The starting design was a 92-residue helical minibinder set against the NHR domain of human Neuralized-like protein 4. Every structure and effect on binding described here comes from computation rather than experiment.

Target: AHRFHSTCGKNVTLEEDGTRAVRAAGYAHGLVFSTKELRAEEVFEVKVEELDEKWAGSLRLGLTTLAPGEMGPGAGGGGPGLPPSLPELRTKTTWMVSSCEVRRDGQLQRMNYGRNLERLGVGSRVGVRRGADDTMHILVDGEDMGPAATGIAKNVWAVLDLYGPVRGVSIVSS

Starting binder: GEKETAKELEALNKKLLHDKDKKIRKMAEDVLDMYEDAMRIPEYMSLRELKKTIELLEDYLEDVKGIPPNGRKYLKKNLKAMKKAYKKRKEQ

Structure prediction before any mutation:
Amino acid sequence: AHRFHSTCGKNVTLEEDGTRAVRAAGYAHGLVFSTKELRAEEVFEVKVEELDEKWAGSLRLGLTTLAPGEMGPGAGGGGPGLPPSLPELRTKTTWMVSSCEVRRDGQLQRMNYGRNLERLGVGSRVGVRRGADDTMHILVDGEDMGPAATGIAKNVWAVLDLYGPVRGVSIVSS
Amino acid sequence: GEKETAKELEALNKKLLHDKDKKIRKMAEDVLDMYEDAMRIPEYMSLRELKKTIELLEDYLEDVKGIPPNGRKYLKKNLKAMKKAYKKRKEQ
């Protein structure tokens, strides 16, 4: 079963034995990671639990080759090595989706992918899957949006950014 | 530098949280929250994010009194960058 790793953005509080993550302050510094690498075809899925609509933006999520445990001793509870946002996470390789866009290490790769993640509401389910064919897929409410990116490394962790309106998510067990 | 400017804007906005005008209080809260821990990077913002932020900064610069000169310059620089990003993204 998946949990959020204790290495997380400085504004994040982990709850429910690591199955719920809340951004308790601000609008950024909301990075969270799966504790385990994703196996081929494995889906890491969250449910949106809390939104603050004074902000615009979307949940950001994807896959990274940065092992969260390798961020060092200061990483527990928002260590100094984590950037404020997912597009700024570039110390290794990170593929991400936000709104309708796919980025690799912050660089825009594709537009008009999937459904606009800015339109998610409380209760929406969003997942990321590493395909056995080395692709990344985003799922929205159980529906696979198709391959977002290719050439995905074998050893990846799920990563999310509780950004802007997205204040809380919980892991969906399957 | 920018760190000193951020501190000056923070001090102003904390004062403005007690302004009698509800619109001023709301804008101060939003700007304070926006700049508290991170800089907005226009390249990573959606059209909706850019539009909403541009409107906030325009209203703030228009309606808020007592903005320190360096703070005003800083906010105008950010606004210009966001407008440039908005225009570029709309053309895509």

The binder's second helix lay along target Lys54 and Trp55. The following loop ran past target Tyr27 toward Pro87 and Arg90, the third helix met target Ala56 and Tyr163, and the C-terminal end reached target Glu101 and Met111. Each variant was built on, and compared with, the best design so far, called the template.

### Variant 1: D33F, A38I, Y44L

Binder Asp33 had paired with target Lys54 and touched Trp55, while binder Ala38 met target Tyr27 and Pro84. Binder Tyr44 lay against target Pro87 and Gly106, hydrogen bonding to Arg60 and Arg90. Predicted affinity fell, and the start remained the template.

Phe33 gave up the salt bridge, Ile38 lost a backbone hydrogen bond to target Tyr27, and Leu44 retained only target Pro87. The new hydrophobic contacts probably could not repay these losses.

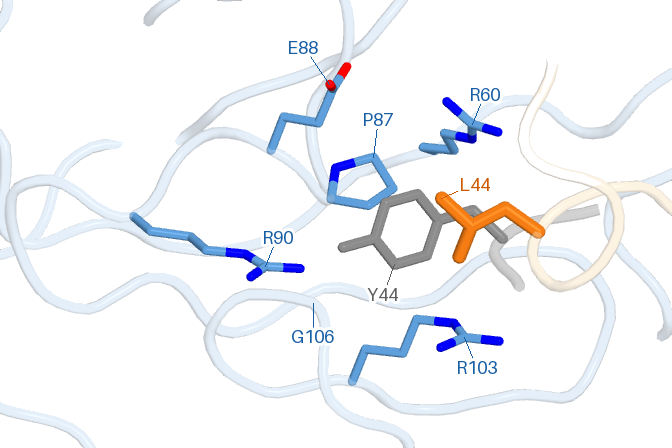
Y44L beside target Arg60, Pro87 and Arg90, with the old side chain gray, the new one orange and target residues blue. These views use one predicted model apiece and draw its polar contacts as dashes; a bond that most other predictions lack is treated as absent in the text.

### Variant 2: D30K, D33N, R40P

Binder Asp30 had only grazed target Lys54 and Trp55, binder Asp33 engaged both, and binder Arg40 rested on target Tyr27. This variant ranked higher and became the template.

Lys30 now lay against target Lys54 and Trp55. Asn33 kept target Trp55 without the salt bridge, and Pro40 kept target Tyr27. Lysine's longer chain may have improved packing, and proline may have steadied the loop, but neither was tested alone.

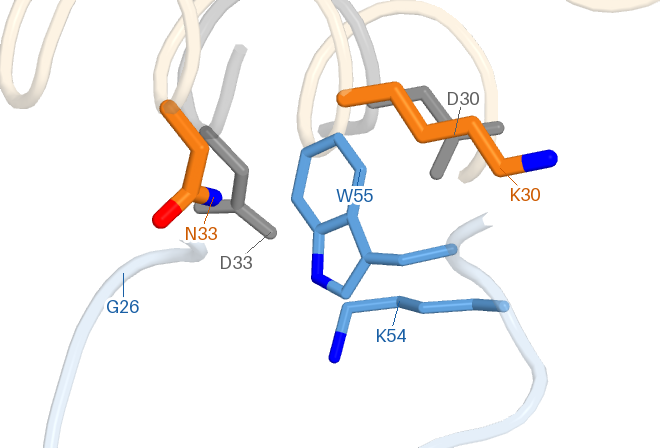
D33N and D30K beside target Gly26, Lys54 and Trp55.

### Variant 3: N33F, D37L, Y44M

Binder Asn33 had touched target Trp55, and binder Asp37 hydrogen bonded to target Asn11 and the backbone of Tyr27 and Ala28. Binder Tyr44 met target Pro87, Gly106 and Arg90. Predicted affinity decreased sharply.

Phe33 stayed on target Trp55, but Leu37 lost the aspartate's hydrogen bonds, and Met44 lost target Arg90 and Gly106. Leucine's side chain cannot satisfy polar backbone groups, which likely compounded the loss of the tyrosine ring.

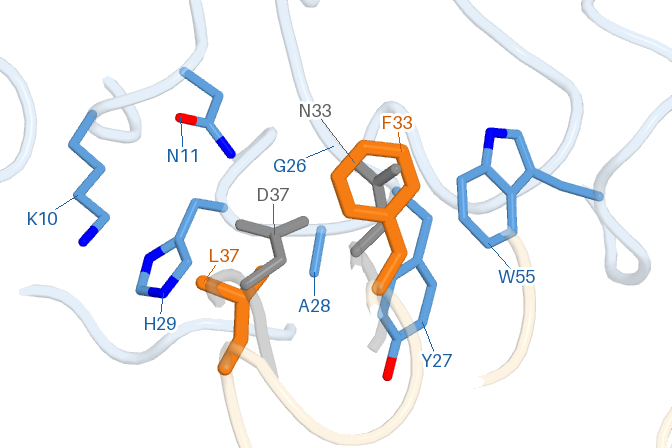
D37L and N33F near target Asn11, Tyr27, Ala28, His29 and Trp55.

### Variant 4: K20D

Binder Lys20 sat in a loop with no lasting target contact. Reversing its charge left the ranking essentially unchanged, and the template was kept. Asp20 found no partner either, probably being too distant for its charge to matter.

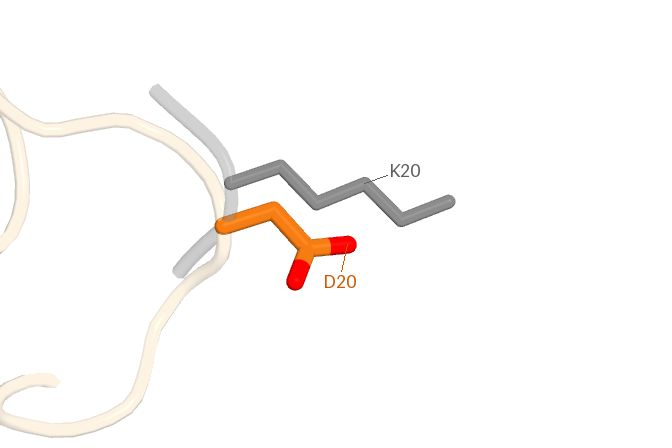
K20D, with no target residue close enough to draw.

### Variant 5: E29W, N33L, S46R

Binder Glu29 had formed a salt bridge with target Lys54, while binder Asn33 touched target Trp55 and binder Ser46 hydrogen bonded to target Glu118. The variant ranked far lower.

It could not be placed reliably on the target, so its contacts are unknown. Replacing two polar partners with bulky side chains may have disturbed the fit.

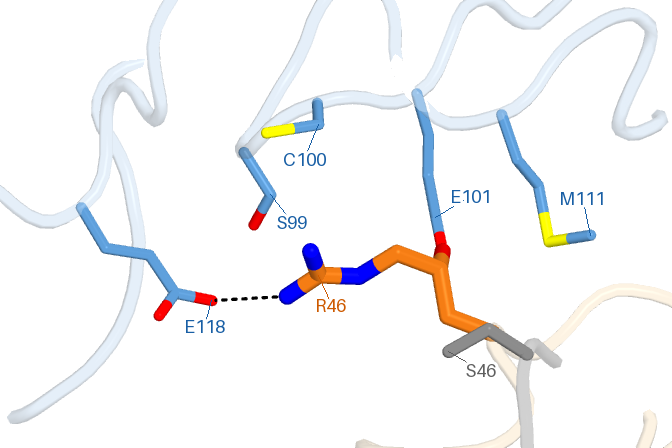
S46R near target Ser99, Glu101 and Glu118, with the template laid onto the variant's pose.

### Variant 6: M39Y, P40F, E49F

Binder Met39 had brushed target Tyr27, on which binder Pro40 rested. Binder Glu49 lay against target Ala56 and Gly57 and hydrogen bonded to Tyr163. Binding was predicted to be much weaker.

No dependable pose emerged. Plausible causes include losing proline's constraint on the loop and putting a ring where glutamate had accepted a hydrogen bond.

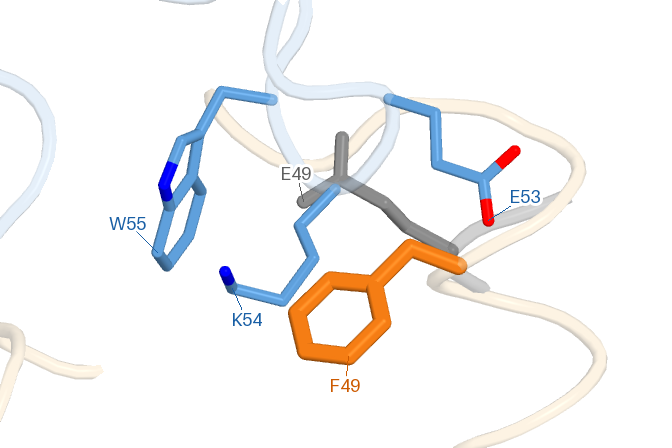
E49F near target Glu53, Lys54 and Trp55, with the template laid onto the variant's pose.

### Variant 7: K52Y

Binder Lys52, in the third helix, had scarcely reached target Ala56. Predicted affinity held steady, and the substitution was not carried forward.

Tyr52 settled against target Ala56 and hydrogen bonded to the backbone of target Lys54. The contacts do not explain why these additions brought no gain.

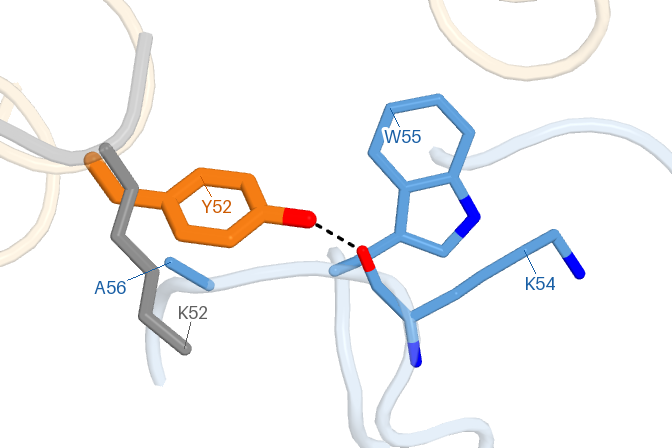
K52Y beside target Lys54, Trp55 and Ala56.

### Variant 8: N33Q, S46R, E49N

Binder Asn33 had leaned on target Trp55, while binder Ser46 and Glu49 hydrogen bonded to target Glu118 and Tyr163, respectively. A large fall in predicted affinity followed.

The pose was too uncertain to interpret. Asparagine may be too short to replace Glu49, though the other substitutions could share the blame.

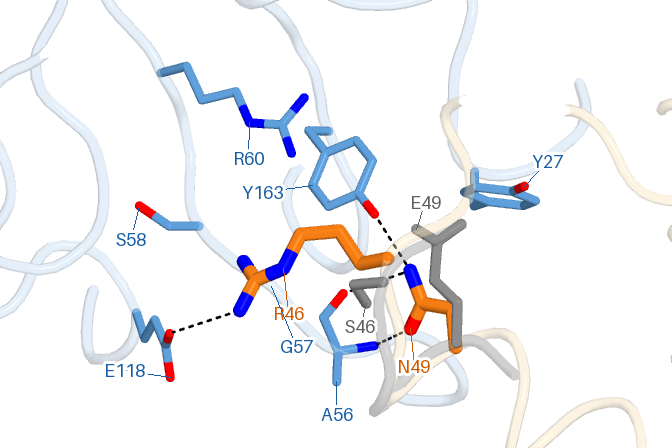
E49N and S46R near target Ala56, Glu118 and Tyr163, with the template laid onto the variant's pose.

### Variant 9: Y44Q, S46H, R89N

Binder Tyr44 and Ser46 had hydrogen bonded to target Arg90 and Glu118, respectively, and binder Arg89 formed a salt bridge with target Glu101. This combination ranked far below the template.

Its position on the target was unresolved. Removing a ring and a charge while altering another polar contact probably took away too much at once.

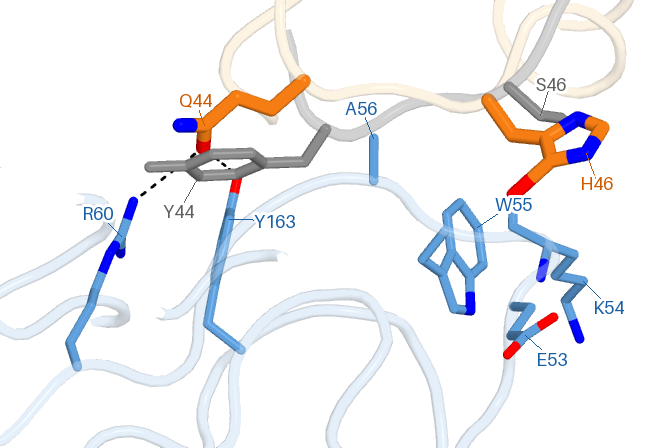
Y44Q and S46H near target Trp55, Arg60 and Tyr163, with the template laid onto the variant's pose.

### Variant 10: M39W

Binder Met39 had made only glancing contact with target Tyr27. With tryptophan there, predicted binding was about the same, so the template stayed. Trp39 came no more firmly into contact, suggesting that extra bulk at this loop position goes unused.

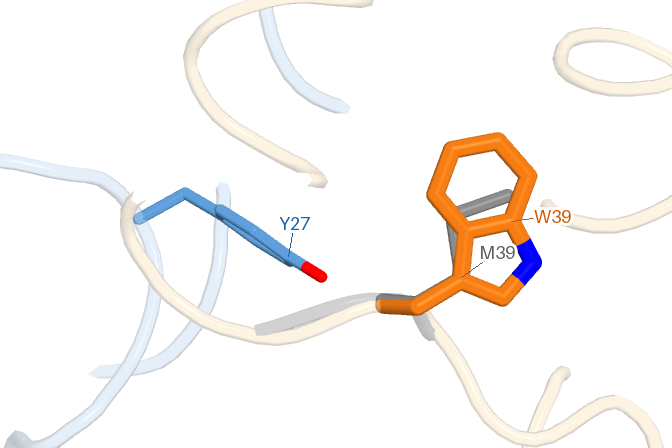
M39W beside target Tyr27.

### Variant 11: H18K

Binder His18, in the first helix, had no consistent contact with the target. The variant ranked level with the template and was set aside. Lys18 also stayed clear of the interface, which likely explains the indifference.

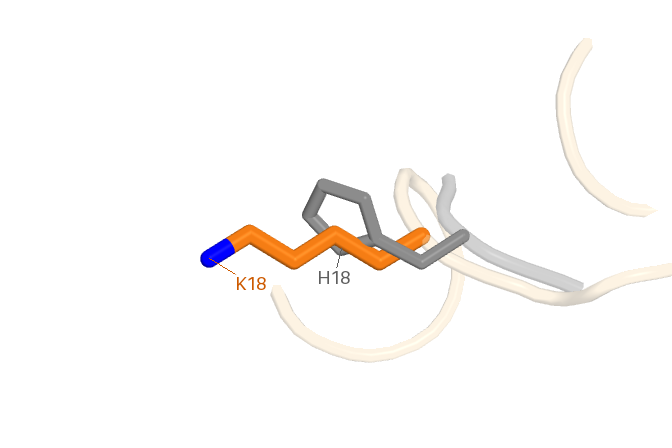
H18K, with no target residue close enough to draw.

### Variant 12: A38G, R89K, E91A

Binder Ala38 had touched target Pro84 and made a backbone hydrogen bond to target Tyr27. Binder Arg89 paired with target Glu101 near the like-charged Arg103, and binder Glu91 had no regular partner. Predicted affinity rose, making this the new template.

Gly38 kept the hydrogen bond but released target Pro84, while binder Asn33 gained target Gly26 and binder Met34 gained target Tyr27 and Trp55. Lys89 reproduced arginine's contacts, and Ala91 made none. Removing the methyl group at 38 may have let the second helix settle closer, although A38G was not isolated.

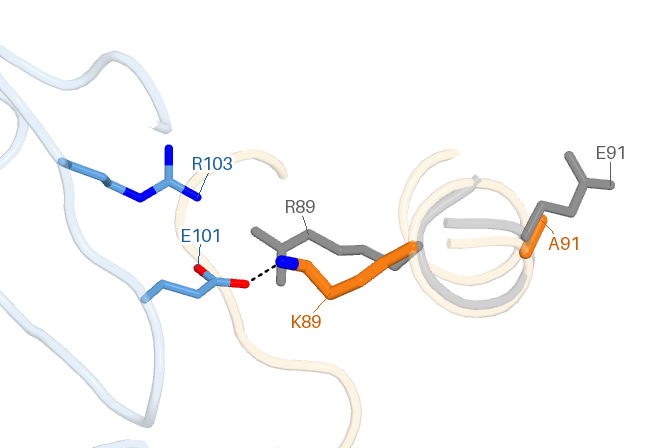
R89K and E91A, shown with target Glu101 and Arg103.

### Variant 13: K30R, M39F, Y44F

Binder Lys30 had contacted target Lys54 and Trp55, and binder Met39 skimmed target Tyr27. Binder Tyr44 lay against target Pro87, Arg103 and Gly106 and hydrogen bonded to Arg90. Predicted affinity hardly moved, and the template was retained.

Arg30 and Phe39 behaved like their predecessors. Phe44 lost the hydrogen bond but preserved the packing, suggesting that the ring matters more than its hydroxyl.

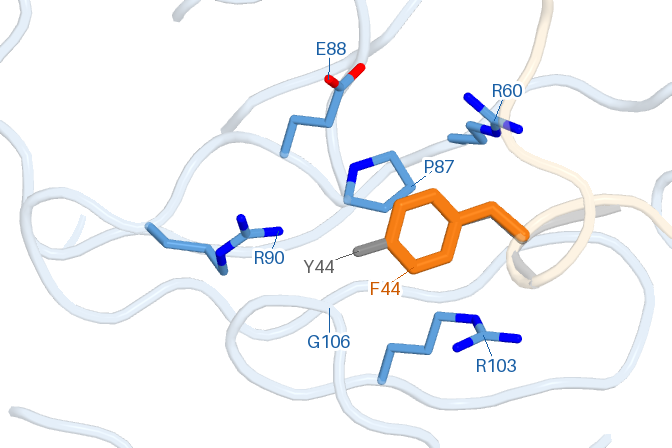
Y44F among target Pro87, Arg90, Arg103 and Gly106.

### Variant 14: N33L, S46R, R48N

Binder Asn33 had touched target Gly26 and Trp55, binder Ser46 hydrogen bonded to target Glu118, and binder Arg48 grazed target Ala56 and Glu118. The ranking was much the same, leaving the template in place.

Leu33 kept asparagine's contacts, and Arg46 stretched across target Ser99, Glu101 and Glu118, an acidic patch suited to its charge. Tolerance of N33L and S46R points toward E29W in variant 5 and E49N in variant 8. That inference is tentative, because the template had changed and R48N removed a nearby positive charge.

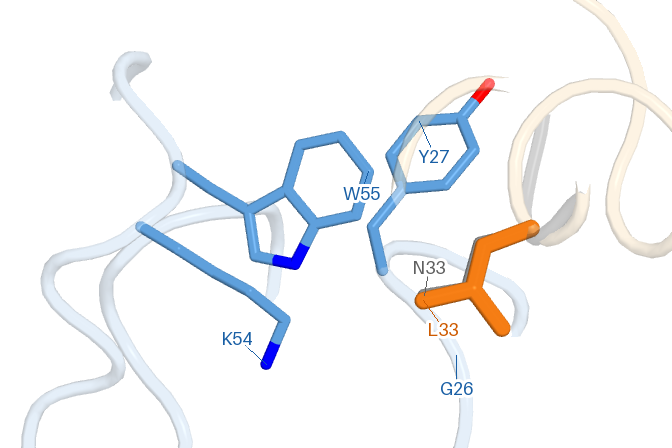
N33L beside target Gly26, Tyr27, Lys54 and Trp55.

### Variant 15: Y35V

Binder Tyr35, in the second helix, had no persistent target contact. Predicted affinity increased slightly, and this variant became the template.

Val35 did not engage the target either, so the contacts leave the gain unexplained. A subtle change in the binder's own packing is possible.

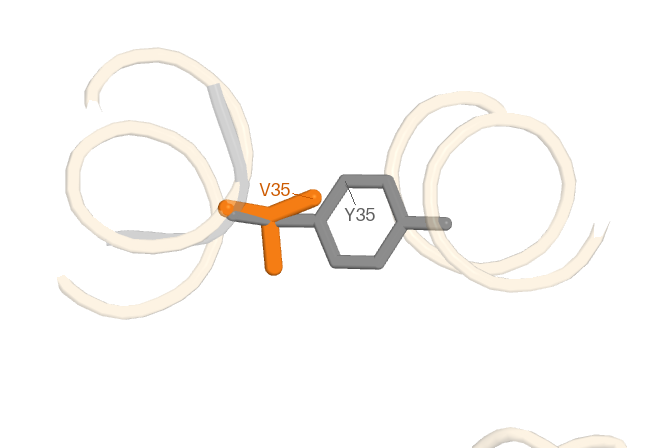
Y35V, with no target residue close enough to draw.

### Variant 16: G38L, P40V, R48W

Binder Gly38 and Pro40 had held target Tyr27 through a backbone hydrogen bond and packing, respectively, while binder Arg48 sat near target Arg119. The variant was predicted to bind far more weakly.

Leu38 reached target Pro84 but lost the hydrogen bond, Val40 only skimmed target Tyr27, and binder Met34 lost target Tyr27 and Trp55. Trp48 gained contact with target Glu118. As in variant 1, bulk at 38 may have pushed the loop out of position.

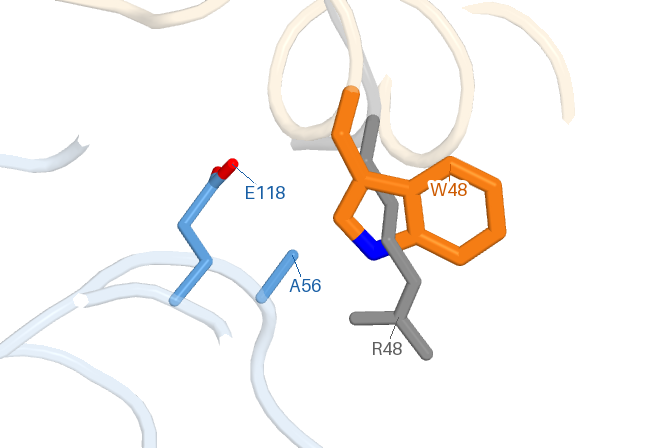
R48W beside target Ala56 and Glu118.

### Variant 17: M39V, Y44Q, Q92Y

Binder Met39 had lightly touched target Tyr27, binder Tyr44 engaged target Pro87, Arg90, Arg103 and Gly106, and binder Gln92 rested on target Met111. The variant ranked lower and was dropped.

Val39 stayed peripheral and Tyr92 added target Leu108, but Gln44 kept only target Pro87. Loss of the aromatic ring is the likeliest cause.

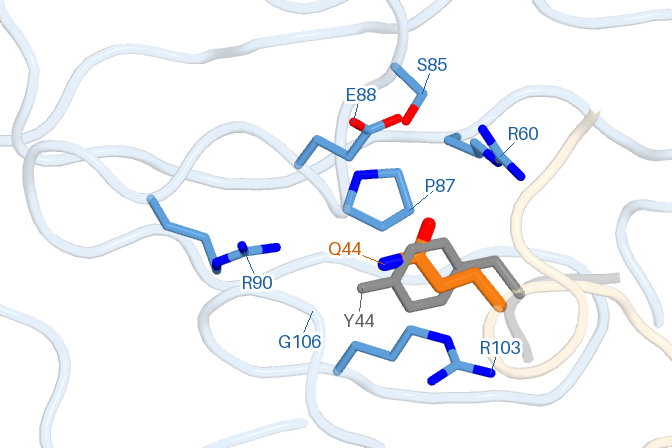
Y44Q among target Pro87, Arg90, Arg103 and Gly106.

### The resulting design

Variant 15 was the best overall and ranked far above the start. It carried D30K, D33N, Y35V, A38G, R40P, R89K and E91A, and its interface was predicted with confidence.

Final binder: GEKETAKELEALNKKLLHDKDKKIRKMAEKVLNMVEDGMPIPEYMSLRELKKTIELLEDYLEDVKGIPPNGRKYLKKNLKAMKKAYKKKKAQ

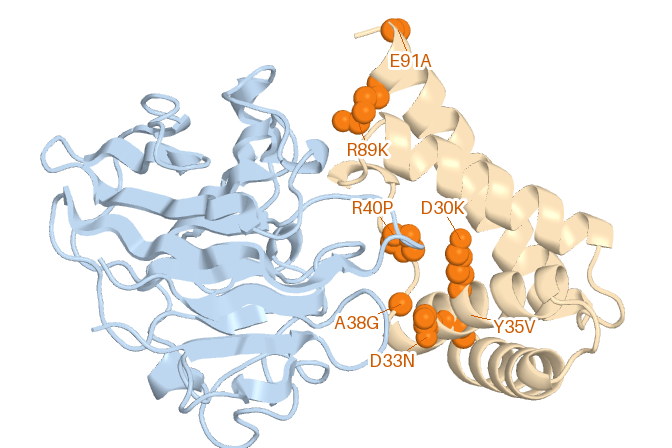
The final complex, with the target pale blue, the binder pale orange and side chains that differ from the start as orange spheres.

The predictions favored a close fit around target Tyr27, with a hydrogen-bonding aspartate at binder position 37, glycine at 38 and proline at 40. They also favored an aromatic ring at binder 44 against target Pro87, Arg103 and Gly106. Long side chains covered target Trp55: lysine or arginine at binder 30 and methionine at 34, with asparagine or leucine acceptable at 33. The best-ranked designs kept binder Glu29, Glu49 and a positive charge at 89, facing target Lys54, Tyr163 and Glu101, respectively.

Binder positions 18, 20, 39 and 52 tolerated change, while arginine at 46 appeared to depend on context. The predictions argued against bulk at 38, a non-aromatic residue at 44, and replacing the acids at 29, 37 or 49, though each warning rests on variants with several substitutions.